# An antibody Fv against the helical face of a DUF721 domain

The binder covers a largely helical surface of a DUF721 domain-containing protein from a Bacteroidales bacterium. Leucine, valine and isoleucine side chains lie there alongside a tyrosine and several charged residues.

Target sequence: MGEPKSIGELLSKTLYNYKIEKKYALALIKANWEALVGSYIAQNTNSLDLRNKTLYININSAIIRYELSLQTEELVKRINLLFPYKIVHKINV

Starting antibody Fv: VH: DVQLKQSGPGLVQPSQSLSITCTVSGFLLRLSNIHWVRQSPGKGLEWLGVIRFDGTTRYNAAFISRLTISKDNSKSQVFFKMNSLQANDTGIYYCGRTHLFRFIDYWGQGTSVTVSS VL: DIQMTQTTSSLSASLGDRVTISCRASQDIRSYLNWYQQKPDGTVKLLIYYANELQSGVPSRFSGSGSGTDYSLTISNLEQEDIATYFCQQSFSSSWTFGGGTKLEIK

Folding the sequences together gives this model.
Amino acid sequence: MGEPKSIGELLSKTLYNYKIEKKYALALIKANWEALVGSYIAQNTNSLDLRNKTLYININSAIIRYELSLQTEELVKRINLLFPYKIVHKINV
Amino acid sequence: DVQLKQSGPGLVQPSQSLSITCTVSGFLLRLSNIHWVRQSPGKGLEWLGVIRFDGTTRYNAAFISRLTISKDNSKSQVFFKMNSLQANDTGIYYCGRTHLFRFIDYWGQGTSVTVSS
Amino acid sequence: DIQMTQTTSSLSASLGDRVTISCRASQDIRSYLNWYQQKPDGTVKLLIYYANELQSGVPSRFSGSGSGTDYSLTISNLEQEDIATYFCQQSFSSSWTFGGGTKLEIK
């Protein structure tokens, strides 16, 4: 059985895995976007970005932005079903 | 292709239970809400209830005492059970899917239910 | 519950006609109004959501309008396949309700 890595090596591995997990998280959300929100919202979504546990959704349609703003708590719950723990805490539309 | 396929027609004796299975394909049940709506000669279309993506339910107050909706995500199936049927429960029962917006974008084919007197 | 009224239960029109079907809500529903088509064989399709948004795959001869309590569905250039019953439905409240339906026949 090998000795544990140094504290510096362990911290670096932890940060690397966290960075990969965030990048993977956005990619998974994007890949499942239509399944999460339906074709109407998906067709009208310009971009998605995940920063500081907030998902930023860029939509030009005022009607879609308004309806989506009313559903953010449900959408957060749906998105987090893709992951073993809560990745998205807040949605900004 | 999105489909909701319902179990076949039902003949139910008065005071018995109705059971309908809605089997879905072409989408993930675990990310969707499934509603139930019936059409009867006396009252037209009536919303009966919903099972949400997370398994929580909401029922029309007129039916809450005798209606149970459940699901099995691994089988892509939603189960509808209504107890104590009467003649005025005769009609066509539909399942339907929603996502975030508040409309049913796909409907099952309907299940004809007759409650004999 | 919010009452949805379609005063015309049956309507006859000719091919090529422009037909308007009315729907009234008992209170302001803020355009949370959907239109469904039920074919004679019982199949149901979404046509219009949020009062005036056309569902994907629905012909552009269908349009919706209205706000507040008064809404309508218009079918321009009526075709044989439009023989159906049309239902409005409000989704403003958590207790969804439907209009009584308008049966469209081609004479």

Binder residues carry H: for the heavy chain or L: for the light chain, while target residues have no prefix. Numbering is sequential along each chain. All structures and outcomes here are computed predictions, not measurements. Each trial modifies the parent sequence, meaning the best design so far.

## Trial 1: H:T98I

The H:T98I variant is predicted to bind the target worse. H:T98, in CDR-H3, only grazes R78, and the isoleucine variant cannot be placed reliably on the target, so contacts offer no explanation. The parent sequence stays.

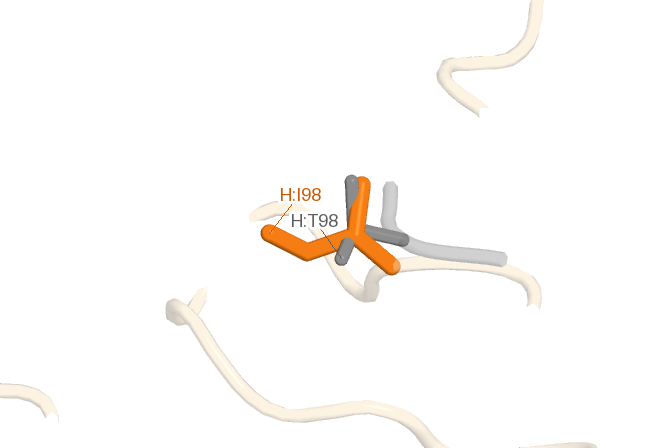
The H:T98I site, with the old side chain gray and the new one orange; target residues, blue in these close-ups, are too distant to appear. The close-ups each come from a single predicted structure, whose polar contacts are dashed; a bond that most other predictions lack is treated as absent in the text.

## Trial 2: H:L31Y and H:F53D

With H:L31Y and H:F53D, binding is expected to fall sharply. In the parent sequence, H:L31 of CDR-H1 nestles against L36, L81 and L82, while H:F53 of CDR-H2 covers E74, K77, R78 and L81.

The variant has no dependable modelled position. Crowding by tyrosine or an acid placed near E74 could be responsible. Neither swap is kept.

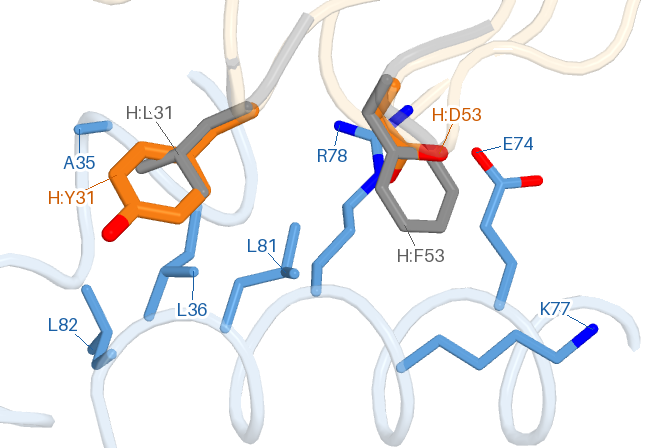
H:L31Y and H:F53D laid onto the earlier design's pose, near L36, E74, R78 and L81.

## Trial 3: L:E53M

Benchmarked against the parent sequence, L:E53M ranks about equally for predicted binding. The CDR-L2 glutamate hydrogen-bonds to Y40, whereas methionine rests against it. Nonpolar contact apparently compensates for the lost bond, and the parent sequence stands.

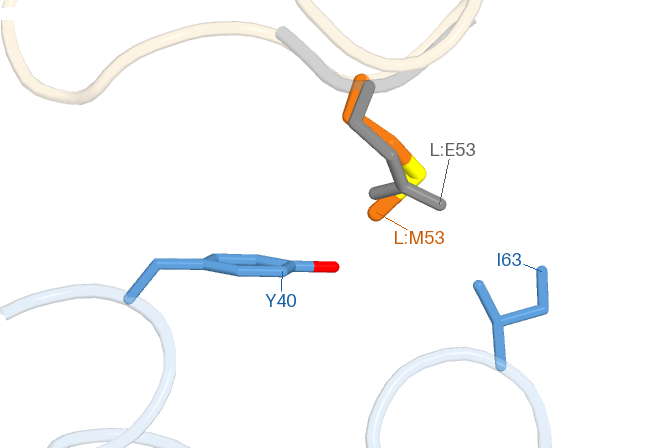
L:E53M beside Y40 and I63.

## Trial 4: H:F101L and L:Y49I

Following H:F101L and L:Y49I, the binder is predicted to bind more strongly. At position 101 in CDR-H3, phenylalanine contacts I41 and E67, while leucine contacts Y40 and I41. The light-chain framework residue keeps touching Y40, and H:N33 gains a hydrogen bond to R78.

Smaller aliphatic side chains may fit better around Y40, though their contributions cannot be separated. Both swaps enter the parent sequence.

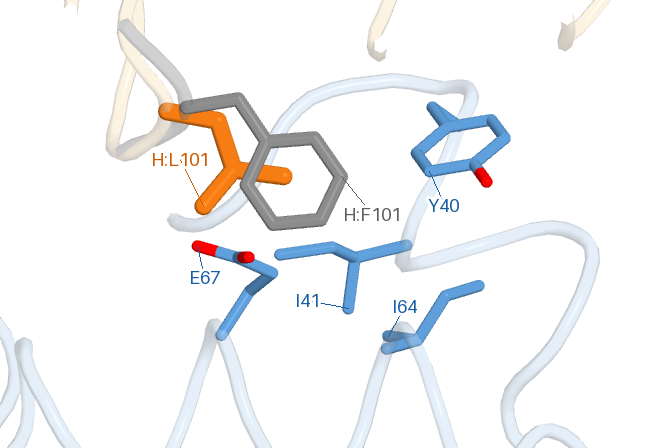
H:F101L with Y40, I41, I64 and E67.

## Trial 5: H:S32G and H:L101F

The variant carrying H:S32G and H:L101F is predicted to bind worse. Glycine gives up the CDR-H1 serine's faint contact with R78. Phenylalanine retains Y40 and I41 and adds I64, E67 and L68, while H:H99 gains a hydrogen bond to R78 and H:N33 loses one.

The broader contact does not explain the decline, which might reflect a looser loop or a crowded ring. Both swaps are dropped.

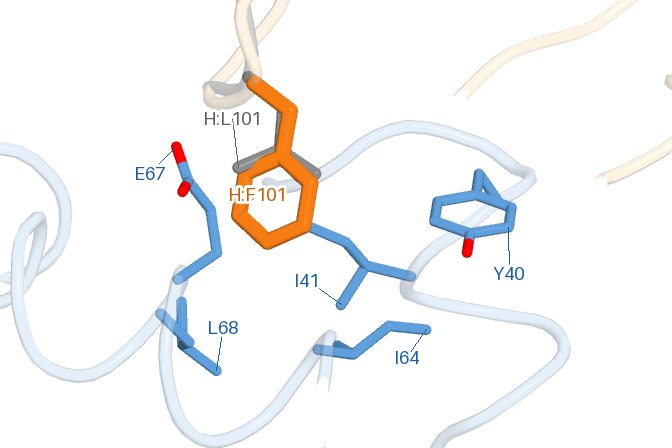
H:L101F among Y40, I41, I64, E67 and L68.

## Trial 6: H:F53G and H:L100V

Once H:F53G and H:L100V are introduced, binding is expected to decrease. Glycine abandons the ring's contacts with E74, K77, R78 and L81. In CDR-H3, leucine touches V37, Q71, E74 and L75, whereas valine touches V37, I41 and L68 and bonds to Q71 through its backbone.

Both swaps remove nonpolar surface from the helix bearing E74, a plausible cost. Neither is retained.

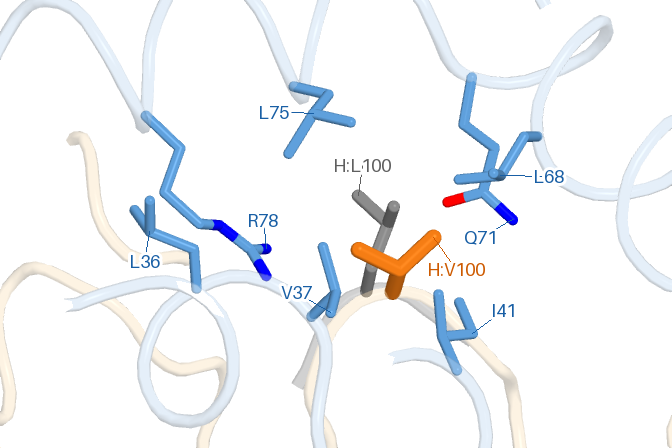
H:L100V with V37, I41, L68, Q71 and L75.

## Trial 7: H:H99G

Against the parent sequence, H:H99G ranks far higher for predicted binding. The CDR-H3 histidine lies against A35, V37 and G38 and hydrogen-bonds to the A35 backbone. Glycine keeps only the main-chain bond to R78.

Elsewhere, H:L31 picks up N32 and L82 and H:S32 bonds to the A35 backbone, while the H:N33 bond to R78 and the H:L101 contact with Y40 disappear. Removing the ring probably lets the loops settle more closely, so a side chain that makes contacts can still be an obstacle. The swap is carried forward.

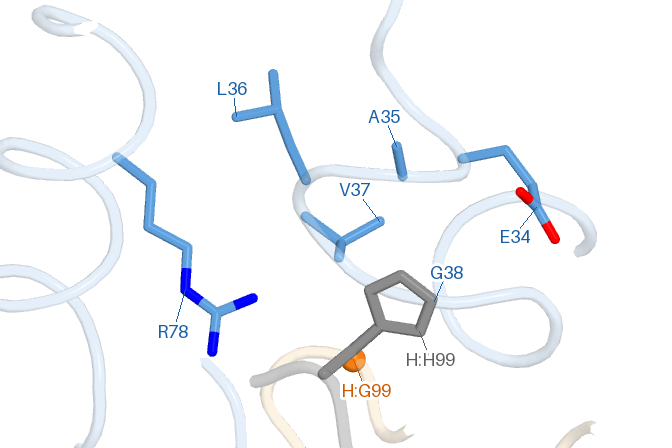
H:H99G beside A35, V37, G38 and R78.

## Trial 8: H:S32A, H:R102K, L:Y50I and L:E53Q

Following H:S32A, H:R102K, L:Y50I and L:E53Q, predicted binding is stronger. Alanine gives up serine's bond to A35 and just brushes R78. Lysine in CDR-H3 skims Q71, where arginine had no lasting contact.

In CDR-L2, isoleucine preserves tyrosine's contact with E67, glutamine keeps the Y40 hydrogen bond while also leaning against that residue, and L:S56 gains a bond to Q43. A snugger light chain may account for the gain, but no swap is isolated. All four join the parent sequence.

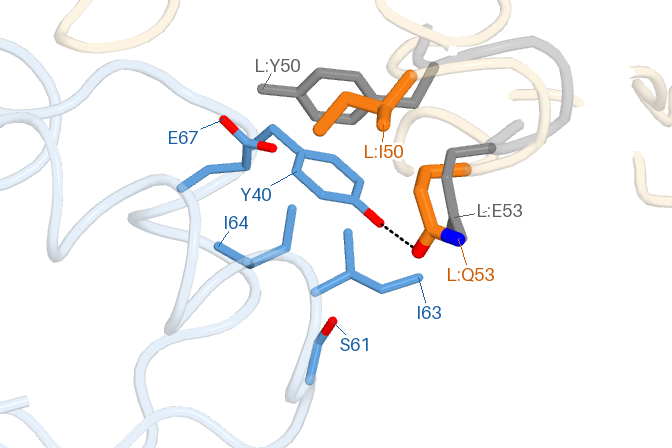
L:E53Q and L:Y50I near Y40, I63, I64 and E67.

## Trial 9: H:N33Y, H:L101E, H:Y106S and L:I49E

The variant with H:N33Y, H:L101E, H:Y106S and L:I49E is predicted to bind far worse. Tyrosine 33 turns slight contacts into a hydrogen bond with E74 and packing against R78. Glutamate 101 leaves E67 and bonds to the backbone of Y40 and I41. Serine 106 loses marginal contacts with E34 and S39, while glutamate 49 still meets Y40.

The salt bridge from H:R97 to E34 and the bond from H:G99 to R78 both vanish. These losses, and the cost of stripping water from the new acids, may outweigh the added bonds. The parent sequence stays.

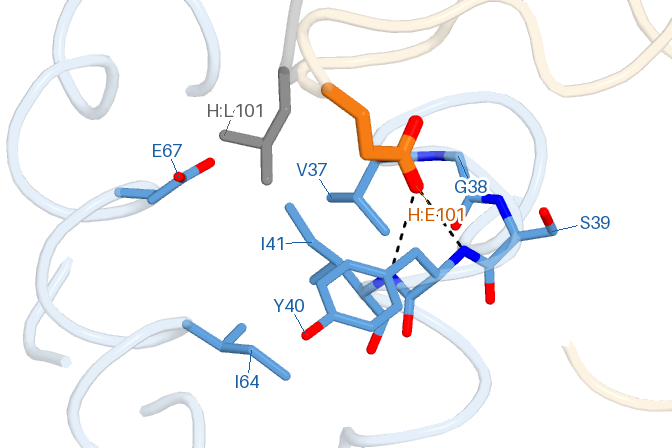
H:L101E with G38, S39, Y40, I41 and E67.

## Trial 10: H:L101K

With H:L101K, binding is expected to decrease. Leucine touches I41 and E67, whereas lysine forms a salt bridge with E67 and leaves I41. H:N33 also regains its bond to R78. The charge pair seemingly cannot repay the lost hydrophobic contact, and leucine remains.

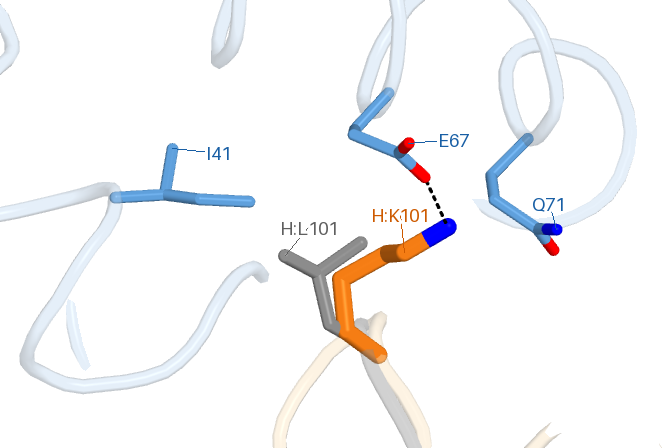
H:L101K near I41, E67 and Q71, with the old binder laid onto the new pose.

## Trial 11: H:A32S and H:K102E

Benchmarked against the parent sequence, H:A32S with H:K102E ranks about equally for predicted binding. Serine restores the bond to the A35 backbone, and glutamate loses lysine's light touch on Q71. Either both changes matter little or they cancel. The parent sequence is unchanged.

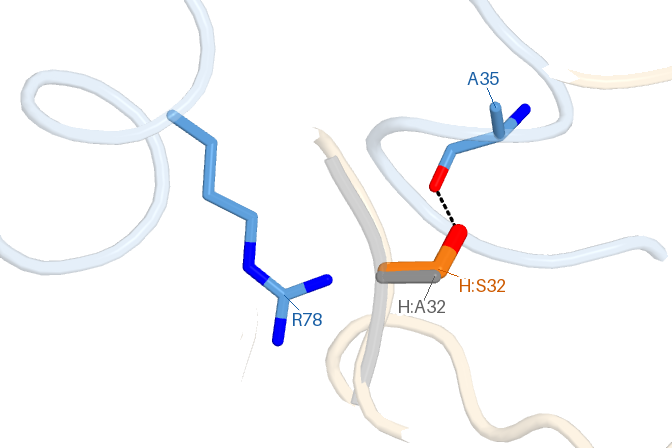
H:A32S beside A35 and R78.

## Trial 12: H:L31R

Following H:L31R, the binder is predicted to bind much more weakly. Leucine contacts N32, A35, L36, L81 and L82, and its backbone bonds to R78. Arginine retains only A35, L36 and L82. Nearby, H:F53 loses K77, and H:R97 replaces H:D105 in bonding to S39.

A long, charged side chain probably suits this leucine-lined site poorly, especially beside the positive R78. The swap is discarded.

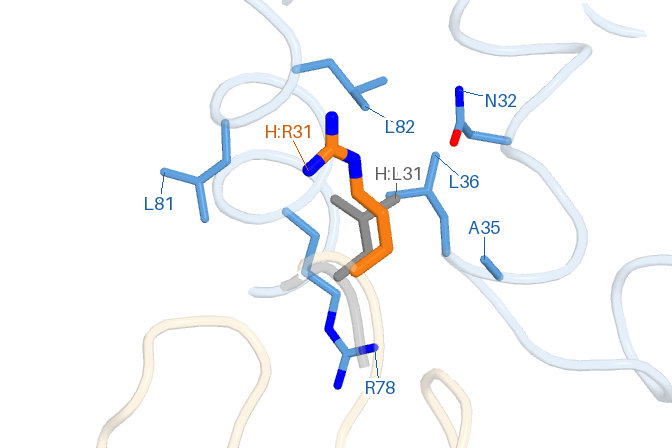
H:L31R among N32, A35, L36, R78, L81 and L82.

## Trial 13: H:R30L, H:L100Y, H:L101Y and H:K102Y

The variant combining H:R30L, H:L100Y, H:L101Y and H:K102Y is predicted to bind far worse. In CDR-H1, leucine 30 exchanges a hydrogen bond to the L81 backbone for nonpolar contact. Tyrosine 100 keeps V37 and bonds to the backbone of L68, Q71 and T72, but leaves E74 and L75. Tyrosine 101 keeps E67 but loses I41, and tyrosine 102 bonds to Q71.

The consecutive rings may be too bulky to reproduce the leucines' fit. None of the swaps is kept.

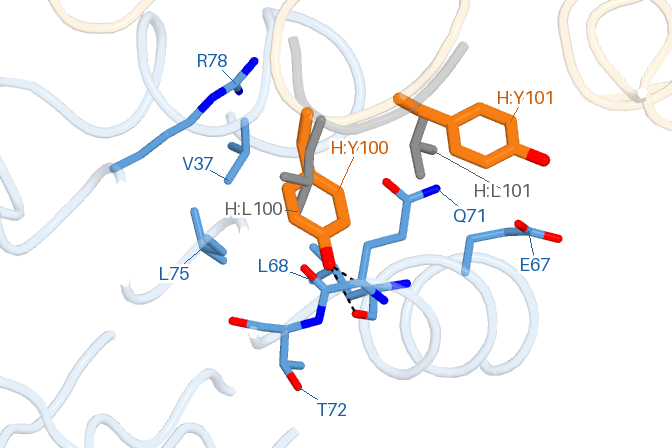
H:L100Y and H:L101Y with V37, E67, L68, Q71, T72 and L75.

## Trial 14: H:F27L and H:T98N

Once H:F27L and H:T98N are made, binding is expected to stay about level. Leucine in CDR-H1 meets A35 more fully than phenylalanine does, and asparagine, like threonine, only grazes R78. H:R97 gains a bond to A35 and H:Y106 engages E34 and S39, but H:F103 loses Y40. These shifts appear to balance, and the parent sequence stays.

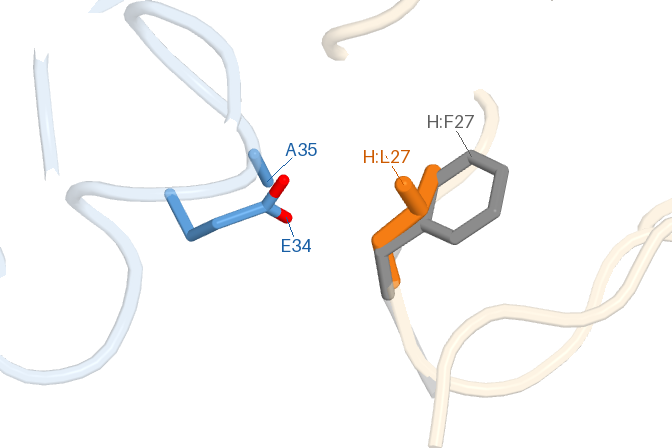
H:F27L beside E34 and A35.

## Trial 15: H:L31F and H:R97E

Against the parent sequence, H:L31F with H:R97E ranks far lower for predicted binding. Phenylalanine keeps leucine's contacts except N32. Glutamate in CDR-H3 forfeits arginine's salt bridge with E34, and H:D105 loses its bonds to S39, although H:K102 pairs with E74.

Reversing the charge near E34 is a likely cause, but the larger ring may contribute. Both swaps are dropped.

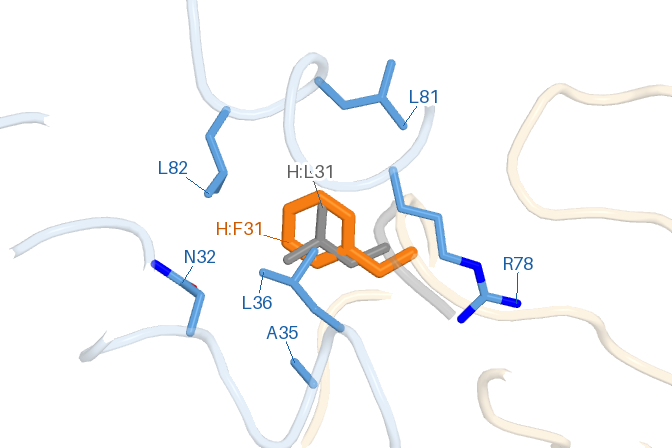
H:L31F with N32, A35, L36, R78, L81 and L82.

## What the target wants from a binder

The best design comes from trial 8 and is predicted to bind far better than the start, with a confidently modelled interface. It carries H:S32A, H:H99G, H:F101L, H:R102K, L:Y49I, L:Y50I and L:E53Q.

Final antibody Fv: VH: DVQLKQSGPGLVQPSQSLSITCTVSGFLLRLANIHWVRQSPGKGLEWLGVIRFDGTTRYNAAFISRLTISKDNSKSQVFFKMNSLQANDTGIYYCGRTGLLKFIDYWGQGTSVTVSS VL: DIQMTQTTSSLSASLGDRVTISCRASQDIRSYLNWYQQKPDGTVKLLIIIANQLQSGVPSRFSGSGSGTDYSLTISNLEQEDIATYFCQQSFSSSWTFGGGTKLEIK

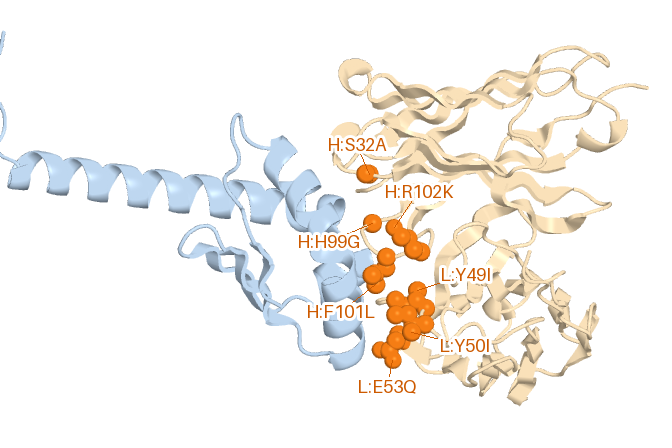
The final complex, with the target pale blue, the binder pale orange and side chains differing from the start as orange spheres.

The predictions favor moderately sized hydrophobic anchors: H:L31 against L36, L81 and L82, H:L100 against V37 and L75, and H:L101 against I41. Alongside them, the H:F53 ring covers the helix from E74 to L81. The clearest single preference is for glycine over histidine at H:99, with its backbone still bonding to R78.

Around this core, the favored design pairs H:R97 with E34 and bonds H:D105 to S39. Its light chain meets Y40 with L:I49 and L:Q53, and E67 with L:Y32 and L:I50. Position L:53 also tolerates nonpolar contact.

The predictions argue against arginine at H:31, lysine at H:101 and isoleucine at H:98. Less certainly, since these swaps come in groups, they discourage aromatic replacements for the anchoring leucines, loss of the H:F53 ring, and new acids facing E34 or Y40. On this surface, they favor a close fit over extra hydrogen bonds or salt bridges gained at its expense.